# Mutating a minibinder against a GCN5-like N-acetyltransferase

The target is a putative GCN5-like N-acetyltransferase from Peptoclostridium, possibly a single domain of it.

Target sequence: MLSKGEKTLIRRMEREDVDAMVTWPPYEDPLLKDYSFPQFTHGERDVWYGIKNSGLKKCFTVLTISGEVIGYISLRNVNIFSKKAEMGIVFSPKYVDAGYGRDAIKAFLDYYFNGMKYKKLVLRVAAFNRRAYRCYLACGFKYVDKSYMKVNIKKSDIPKDEEFKREKVFIKRGDKIKALFYRMEIST

Starting design: MNLLDIIRELFAKVDDEDEVLLYIKAYREFLKETGRSDDGDAKTDPSDAARFLKILERFKEERKKEE

Structure prediction before any mutation:
């Protein structure tokens, strides 16, 4: 165990954790479908696990206190000299509403800054993922900049939300749909 | 060393999430083309790495055309 929050445990990812993650239900919200964990075959799980944990990349499993695998945190773009990395995070849709995300992120930040002795952590979050954006703010992340990124979202699935329209959360570039992403960071 | 080890070692610097999924797609196609078992049963033929890389490059070219 690397870190413990009030309701979550953080440890290094193990191969059998991927077997648990493929059992998660998919996200029902079409805007969030790319956060659903794919139903990989056994060999595909080996490939995914190997790539995600190769070189300087590291993944960490988020568990409930009872030991249920409910999410993972990944580090990429790791710089061992500047002590900086980029975080990705995925949770089972069953655990997105009850403070598990905030608890796990705070527990991971403690390990990241105090255990690993790293200095800066960055991430990108879709503007349409308002729950995640607010969660990162509450954990101490600060907005840095924004950019548009290609997304796999159908025009028919874009909500008719006046704030999304006013803020241009989605735009059309040729035949492609792009979404606004915020880059955020936290430093010690 | 098996194919999974070769994939891991050759591409330790893959940091793009879409590229990770591209590797999974290439692995899936490799199994289809070679008839090999998905359970990582594991002894590599020297030509396995070359075949996988050919498939991967094909899918990378296809992704570039879609951009």

Every structure here is modelled, and every gain, loss or tie is a computational estimate.

The 67-residue binder lays its first two helices against the target helix spanning His42 to Lys52, with its loops reaching target Thr41, Lys57, Arg76 and Asn77. Each round mutates the parent, the best design so far.

## 1. E17F and R28Y

On binder helix 2, Glu17 forms a salt bridge with target Lys52, and Arg28 with target Glu44. Replacing both brings a large predicted loss. No reliable pose emerges, plausibly because uncharged rings cannot sustain either ion pair.

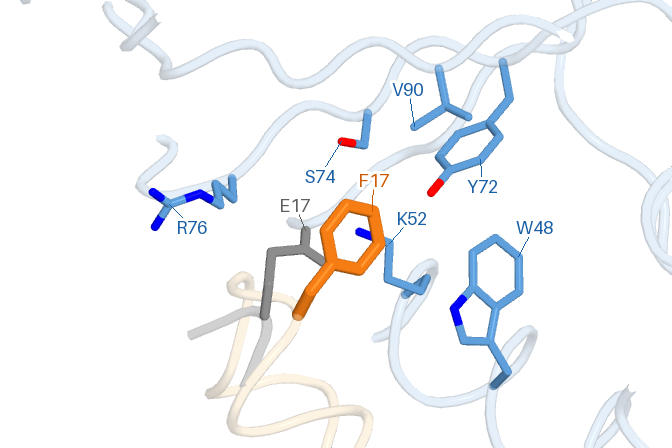
E17F laid onto the parent's pose near target Trp48, Lys52 and Arg76, with the old side chain gray, the new one orange and target residues blue. Here and below, any dashes link polar atoms that lie close in one sampled model; the text follows the consensus of the predictions, so the two can differ.

## 2. K13H and Y27Q

Binder Lys13, in helix 1, has no lasting target contact, while Tyr27, in helix 2, rests on target Gly43, Glu44 and Val47. The variant ranks worse, and its placement is uncertain. Glutamine probably covers the flat patch at the glycine less well than a ring, though K13H may contribute.

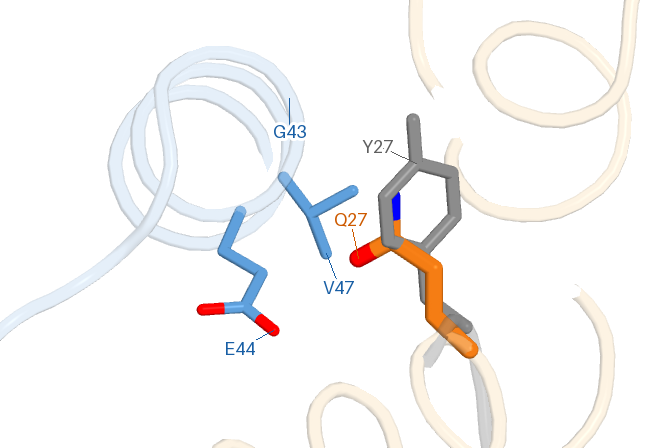
Y27Q beside target Gly43, Glu44 and Val47.

## 3. D15E and E67Q

Binder loop residue Asp15 lies against target Lys57 and makes backbone-mediated hydrogen bonds with Arg76 and Asn77; terminal Glu67 grazes target Lys176. The pair is predicted to be beneficial and becomes the parent. Glu15 keeps those contacts and also packs against Asn77, perhaps through its extra reach. Gln67 only brushes target Lys150 and Lys176, but its share cannot be separated.

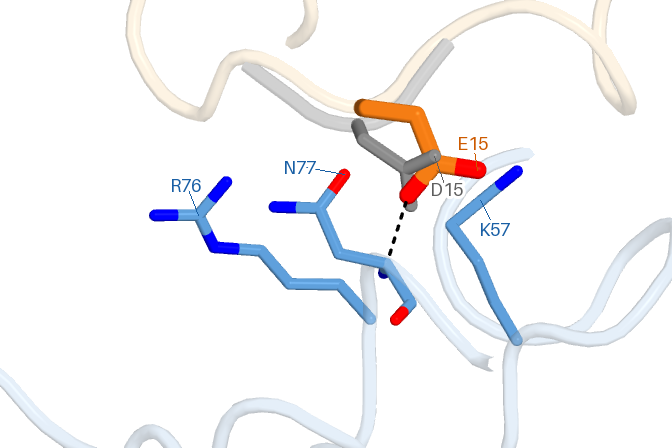
D15E among target Lys57, Arg76 and Asn77.

## 4. L4E and V14F

Leu4, in binder helix 1, touches target Asp46 and Val47. Loop residue Val14 meets target Ile51 and forms a backbone hydrogen bond with Lys57. This design ranks far worse, with no dependable binding mode. Glutamate may be repelled by Asp46, and phenylalanine may crowd the loop.

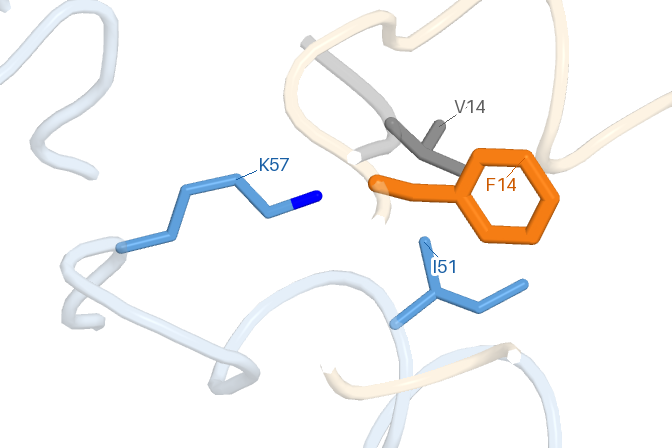
V14F next to target Ile51 and Lys57.

## 5. E15T and Y23S

Binder Glu15 contacts target Lys57, Arg76 and Asn77, and Tyr23, in helix 2, leans on target Ile51. The result is a large predicted loss. Thr15 loses the Lys57 packing and the Asn77 hydrogen bond, and Ser23 hardly reaches Ile51, suggesting that one or both are too short. Helix 1 contacts with target Gly50 and Ser54 also rearrange.

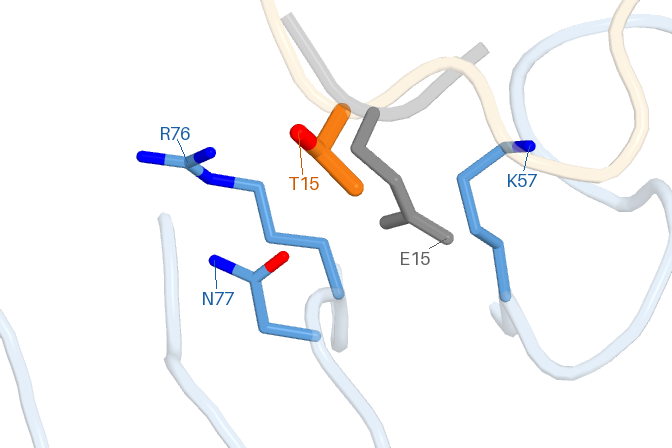
E15T with target Lys57, Arg76 and Asn77.

## 6. F11Q and I24K

Phe11, in binder helix 1, covers target Gly50 and Ile51, with backbone hydrogen bonds to Ser54 and Lys57. Ile24, in helix 2, nestles among target Phe40, Glu44, Val47 and Trp48. Together the mutations are predicted to be strongly deleterious. The pose is unresolved, but burying lysine's charge in that largely nonpolar site is a likely cost.

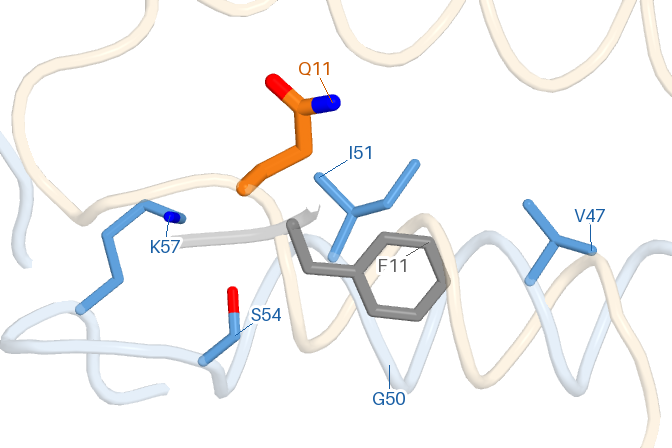
F11Q laid onto the parent's pose near target Gly50, Ile51, Ser54 and Lys57.

## 7. I24M and Y27N

These helix 2 neighbours share target Glu44 and Val47, with Ile24 also touching Phe40 and Trp48, and Tyr27 touching Gly43. The variant ranks far below the parent and cannot be placed with confidence. Flexible methionine may fit less snugly than isoleucine, and asparagine offers little of tyrosine's surface.

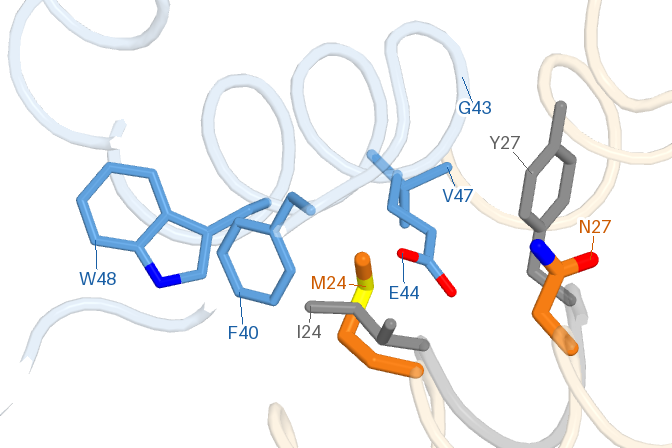
I24M and Y27N facing target Phe40, Gly43, Glu44, Val47 and Trp48.

## 8. V14Y and Y27T

Binder Val14 sits against target Ile51 and Lys57, and Tyr27 against target Gly43, Glu44 and Val47. A large predicted loss follows, without a trustworthy pose. Extra bulk at 14 and a missing ring at 27 are both plausible causes.

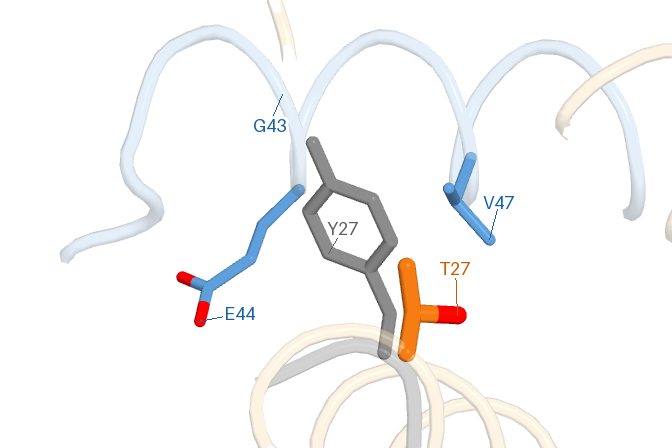
Y27T near target Gly43, Glu44 and Val47.

## 9. V20T and G40V

Val20, in binder helix 2, touches target Ile51, while the binder's loop residue Gly40 makes no consistent contact. The design ranks better and is carried forward. Thr20, shaped much like valine, stays on Ile51, and Val40 adds packing on target Gly43 and Asp46, which may explain the gain. Binder Leu21 also picks up target Phe40, while Leu4 leaves Asp46.

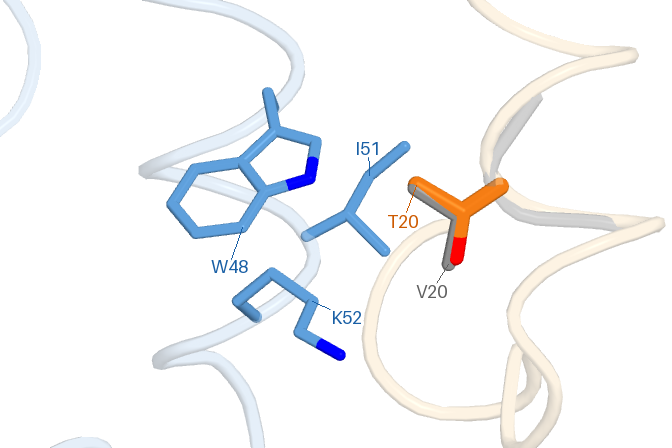
V20T beside target Trp48, Ile51 and Lys52.

## 10. F11L and D16S

Binder Phe11 lies over target Gly50, Ile51 and Ser54, and loop residue Asp16 skims target Arg76. A predicted gain makes this variant the parent. Leu11 packs only against Ile51 but retains the backbone hydrogen bonds with target Ser54 and Lys57, and Ser16 has no stable contact. Binder Leu4 regains target Asp46, so a smaller residue at 11 may let helix 1 settle differently.

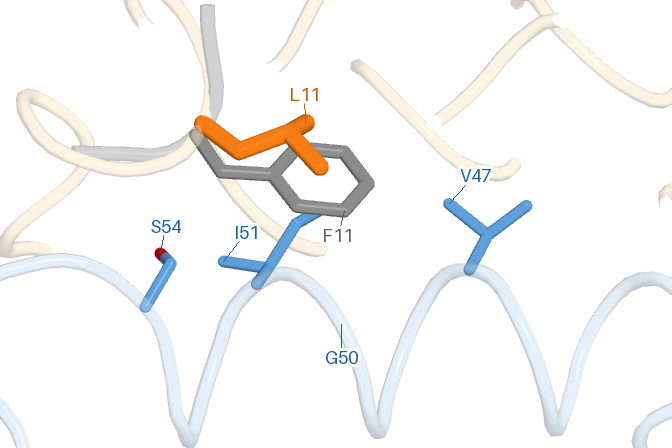
F11L near target Val47, Gly50, Ile51 and Ser54.

## 11. Y23I and V40H

Binder Tyr23 rests on target Ile51, and Val40 on target Gly43 and Asp46. The combination is predicted to be strongly deleterious. Ile23 still touches Ile51, and His40 trades the Gly43 contact for a hydrogen bond to Asp46, so the contacts do little to explain the drop.

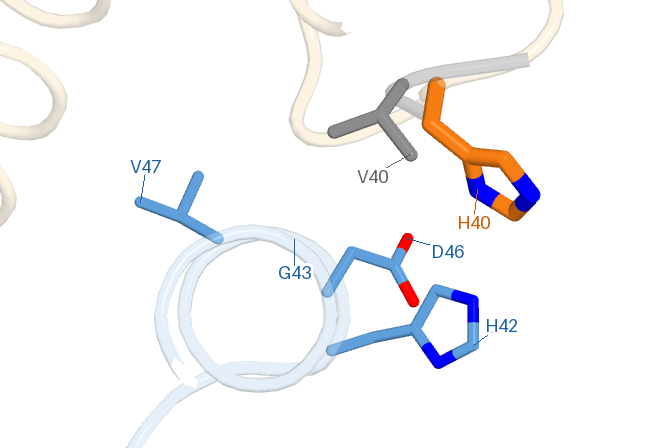
V40H by target His42, Gly43, Asp46 and Val47.

## 12. Y23W and D38Q

Binder Tyr23 contacts target Ile51, while loop residue Asp38 hydrogen-bonds to target Thr41 and the backbone of His42 and Gly43. This pair ranks far worse. Trp23 keeps Ile51, but Gln38 loses the hydrogen bonds and merely brushes Gly43. Aspartate probably caps the start of the target helix, where exposed backbone NH groups suit a short, negative side chain.

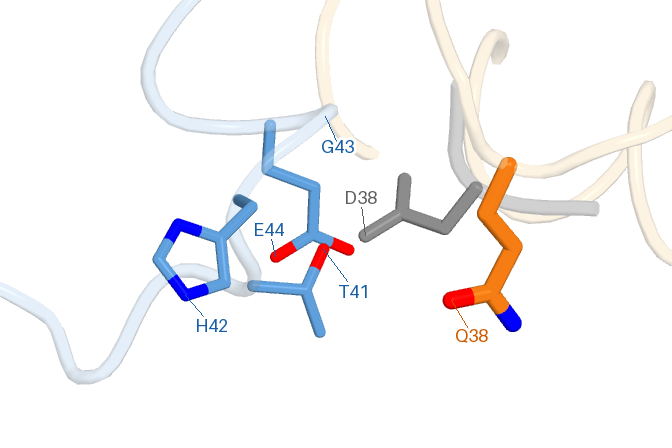
D38Q at target Thr41, His42, Gly43 and Glu44.

## 13. A12L and Y27H

Ala12, in binder helix 1, makes backbone hydrogen bonds with target Ser54 and Lys57; Tyr27 covers target Gly43, Glu44 and Val47. The predicted loss is large, and no convincing pose is found. Leucine may obstruct the backbone's close approach, and histidine's smaller, more polar ring may be a poor substitute for tyrosine.

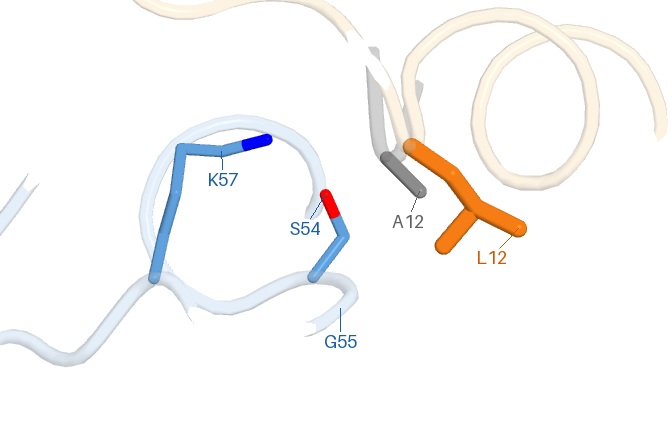
A12L beside target Ser54, Gly55 and Lys57.

## 14. L11S and V40H

Binder Leu11 packs against target Ile51, with backbone bonds to Ser54 and Lys57, and Val40 touches target Gly43 and Asp46. The change is predicted to be neutral, so the parent stays. Ser11 keeps those contacts and adds a hydrogen bond to Ser54, while His40 again bonds to Asp46. Along helix 1, Ile7 and Arg8 gain contacts as Leu4 and Ala12 lose some. Histidine's apparent tolerance here points toward Y23I in round 11, unless Ser11 is compensating.

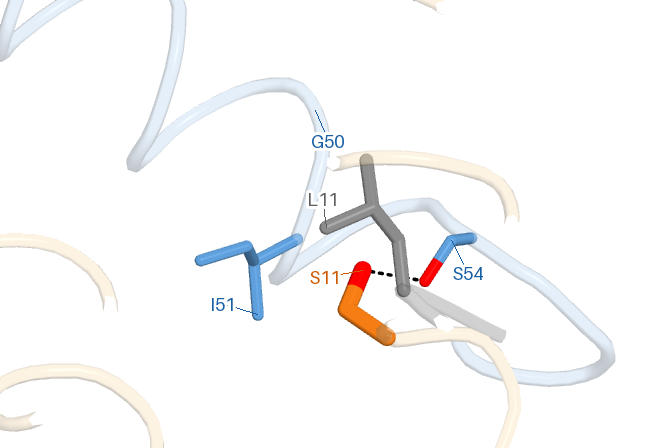
L11S near target Gly50, Ile51 and Ser54.

## 15. L4W and A12H

In binder helix 1, Leu4 meets target Asp46 and Val47, and Ala12 has backbone bonds with target Ser54 and Lys57. The variant ranks worse. Trp4 keeps both partners, whereas His12 loses the Ser54 bond, again hinting that position 12 has little room.

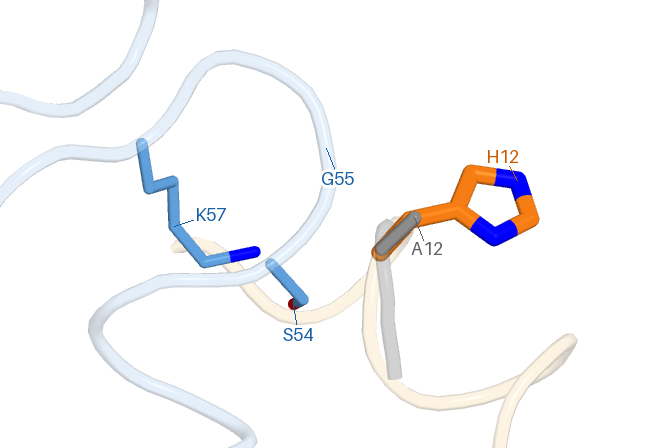
A12H with target Ser54, Gly55 and Lys57.

## 16. D48E and R51L

Asp48 and Arg51 belong to binder helix 3, and neither has a persistent target contact. Mutating them gives a predicted gain and a new parent. The new residues also stay clear of the target, so contacts offer no explanation. An effect on the binder's own fold is possible, since glutamate favors helices more than aspartate does.

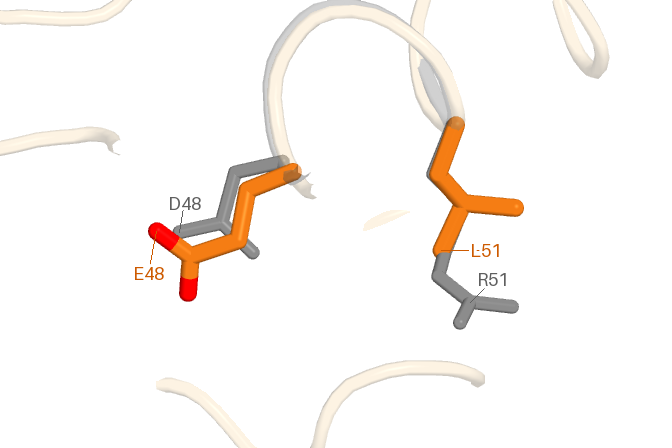
D48E and R51L, with no target residue close enough to draw.

## 17. I7M and L11F

In binder helix 1, Ile7 makes no regular target contact, while Leu11 touches target Ile51 and keeps its backbone bonds with Ser54 and Lys57. The pair is predicted to be deleterious. Met7 gains nothing, and Phe11 spreads onto target Val47 and Gly50 while binder Leu4 loses Val47. As in round 10, the ring may compete with Leu4's packing, although its effect is not isolated.

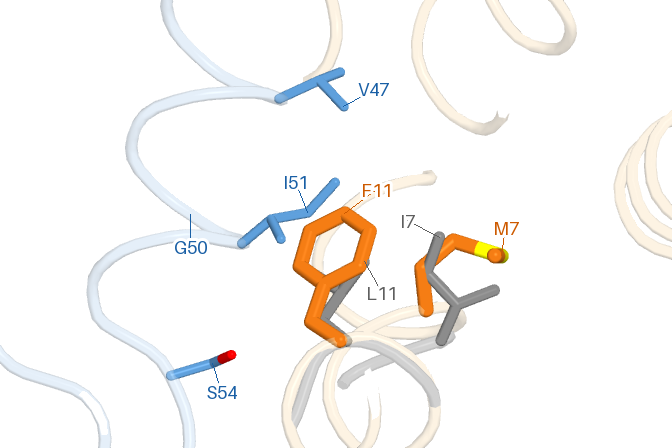
L11F and I7M near target Val47, Gly50, Ile51 and Ser54.

## The final design

The best design comes from round 16 and carries F11L, D15E, D16S, V20T, G40V, D48E, R51L and E67Q. It ranks far better than the start, and its interface is predicted with confidence.

Final sequence: MNLLDIIRELLAKVESEDETLLYIKAYREFLKETGRSDDVDAKTDPSEAALFLKILERFKEERKKEQ

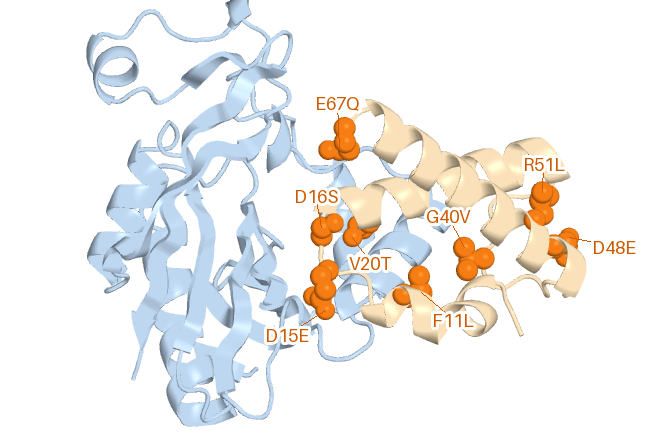
The final complex, with the target pale blue, the binder pale orange and side chains that differ from the start as orange spheres.

## What this target wants

The predictions favor close, largely nonpolar packing along the target helix, though paired mutations leave individual preferences tentative. Binder Ile24 fills the site by target Phe40, Val47 and Trp48, and Tyr27 covers Gly43. Binder Leu11, Val14, Thr20 and Tyr23 surround target Ile51, with Leu4 and Val40 adding packing near target Asp46.

Around this core, the favored polar residues are binder Asp38 at the start of the target helix, Glu17 opposite target Lys52, Arg28 opposite target Glu44, and Glu15 reaching target Asn77.

The models argue against replacing binder Tyr23, Ile24, Tyr27 or Asp38, removing the salt bridges, or putting an acid at position 4. They also favor modest side chains at binder positions 11, 12 and 14, where the backbone comes close to target Ser54 and Lys57.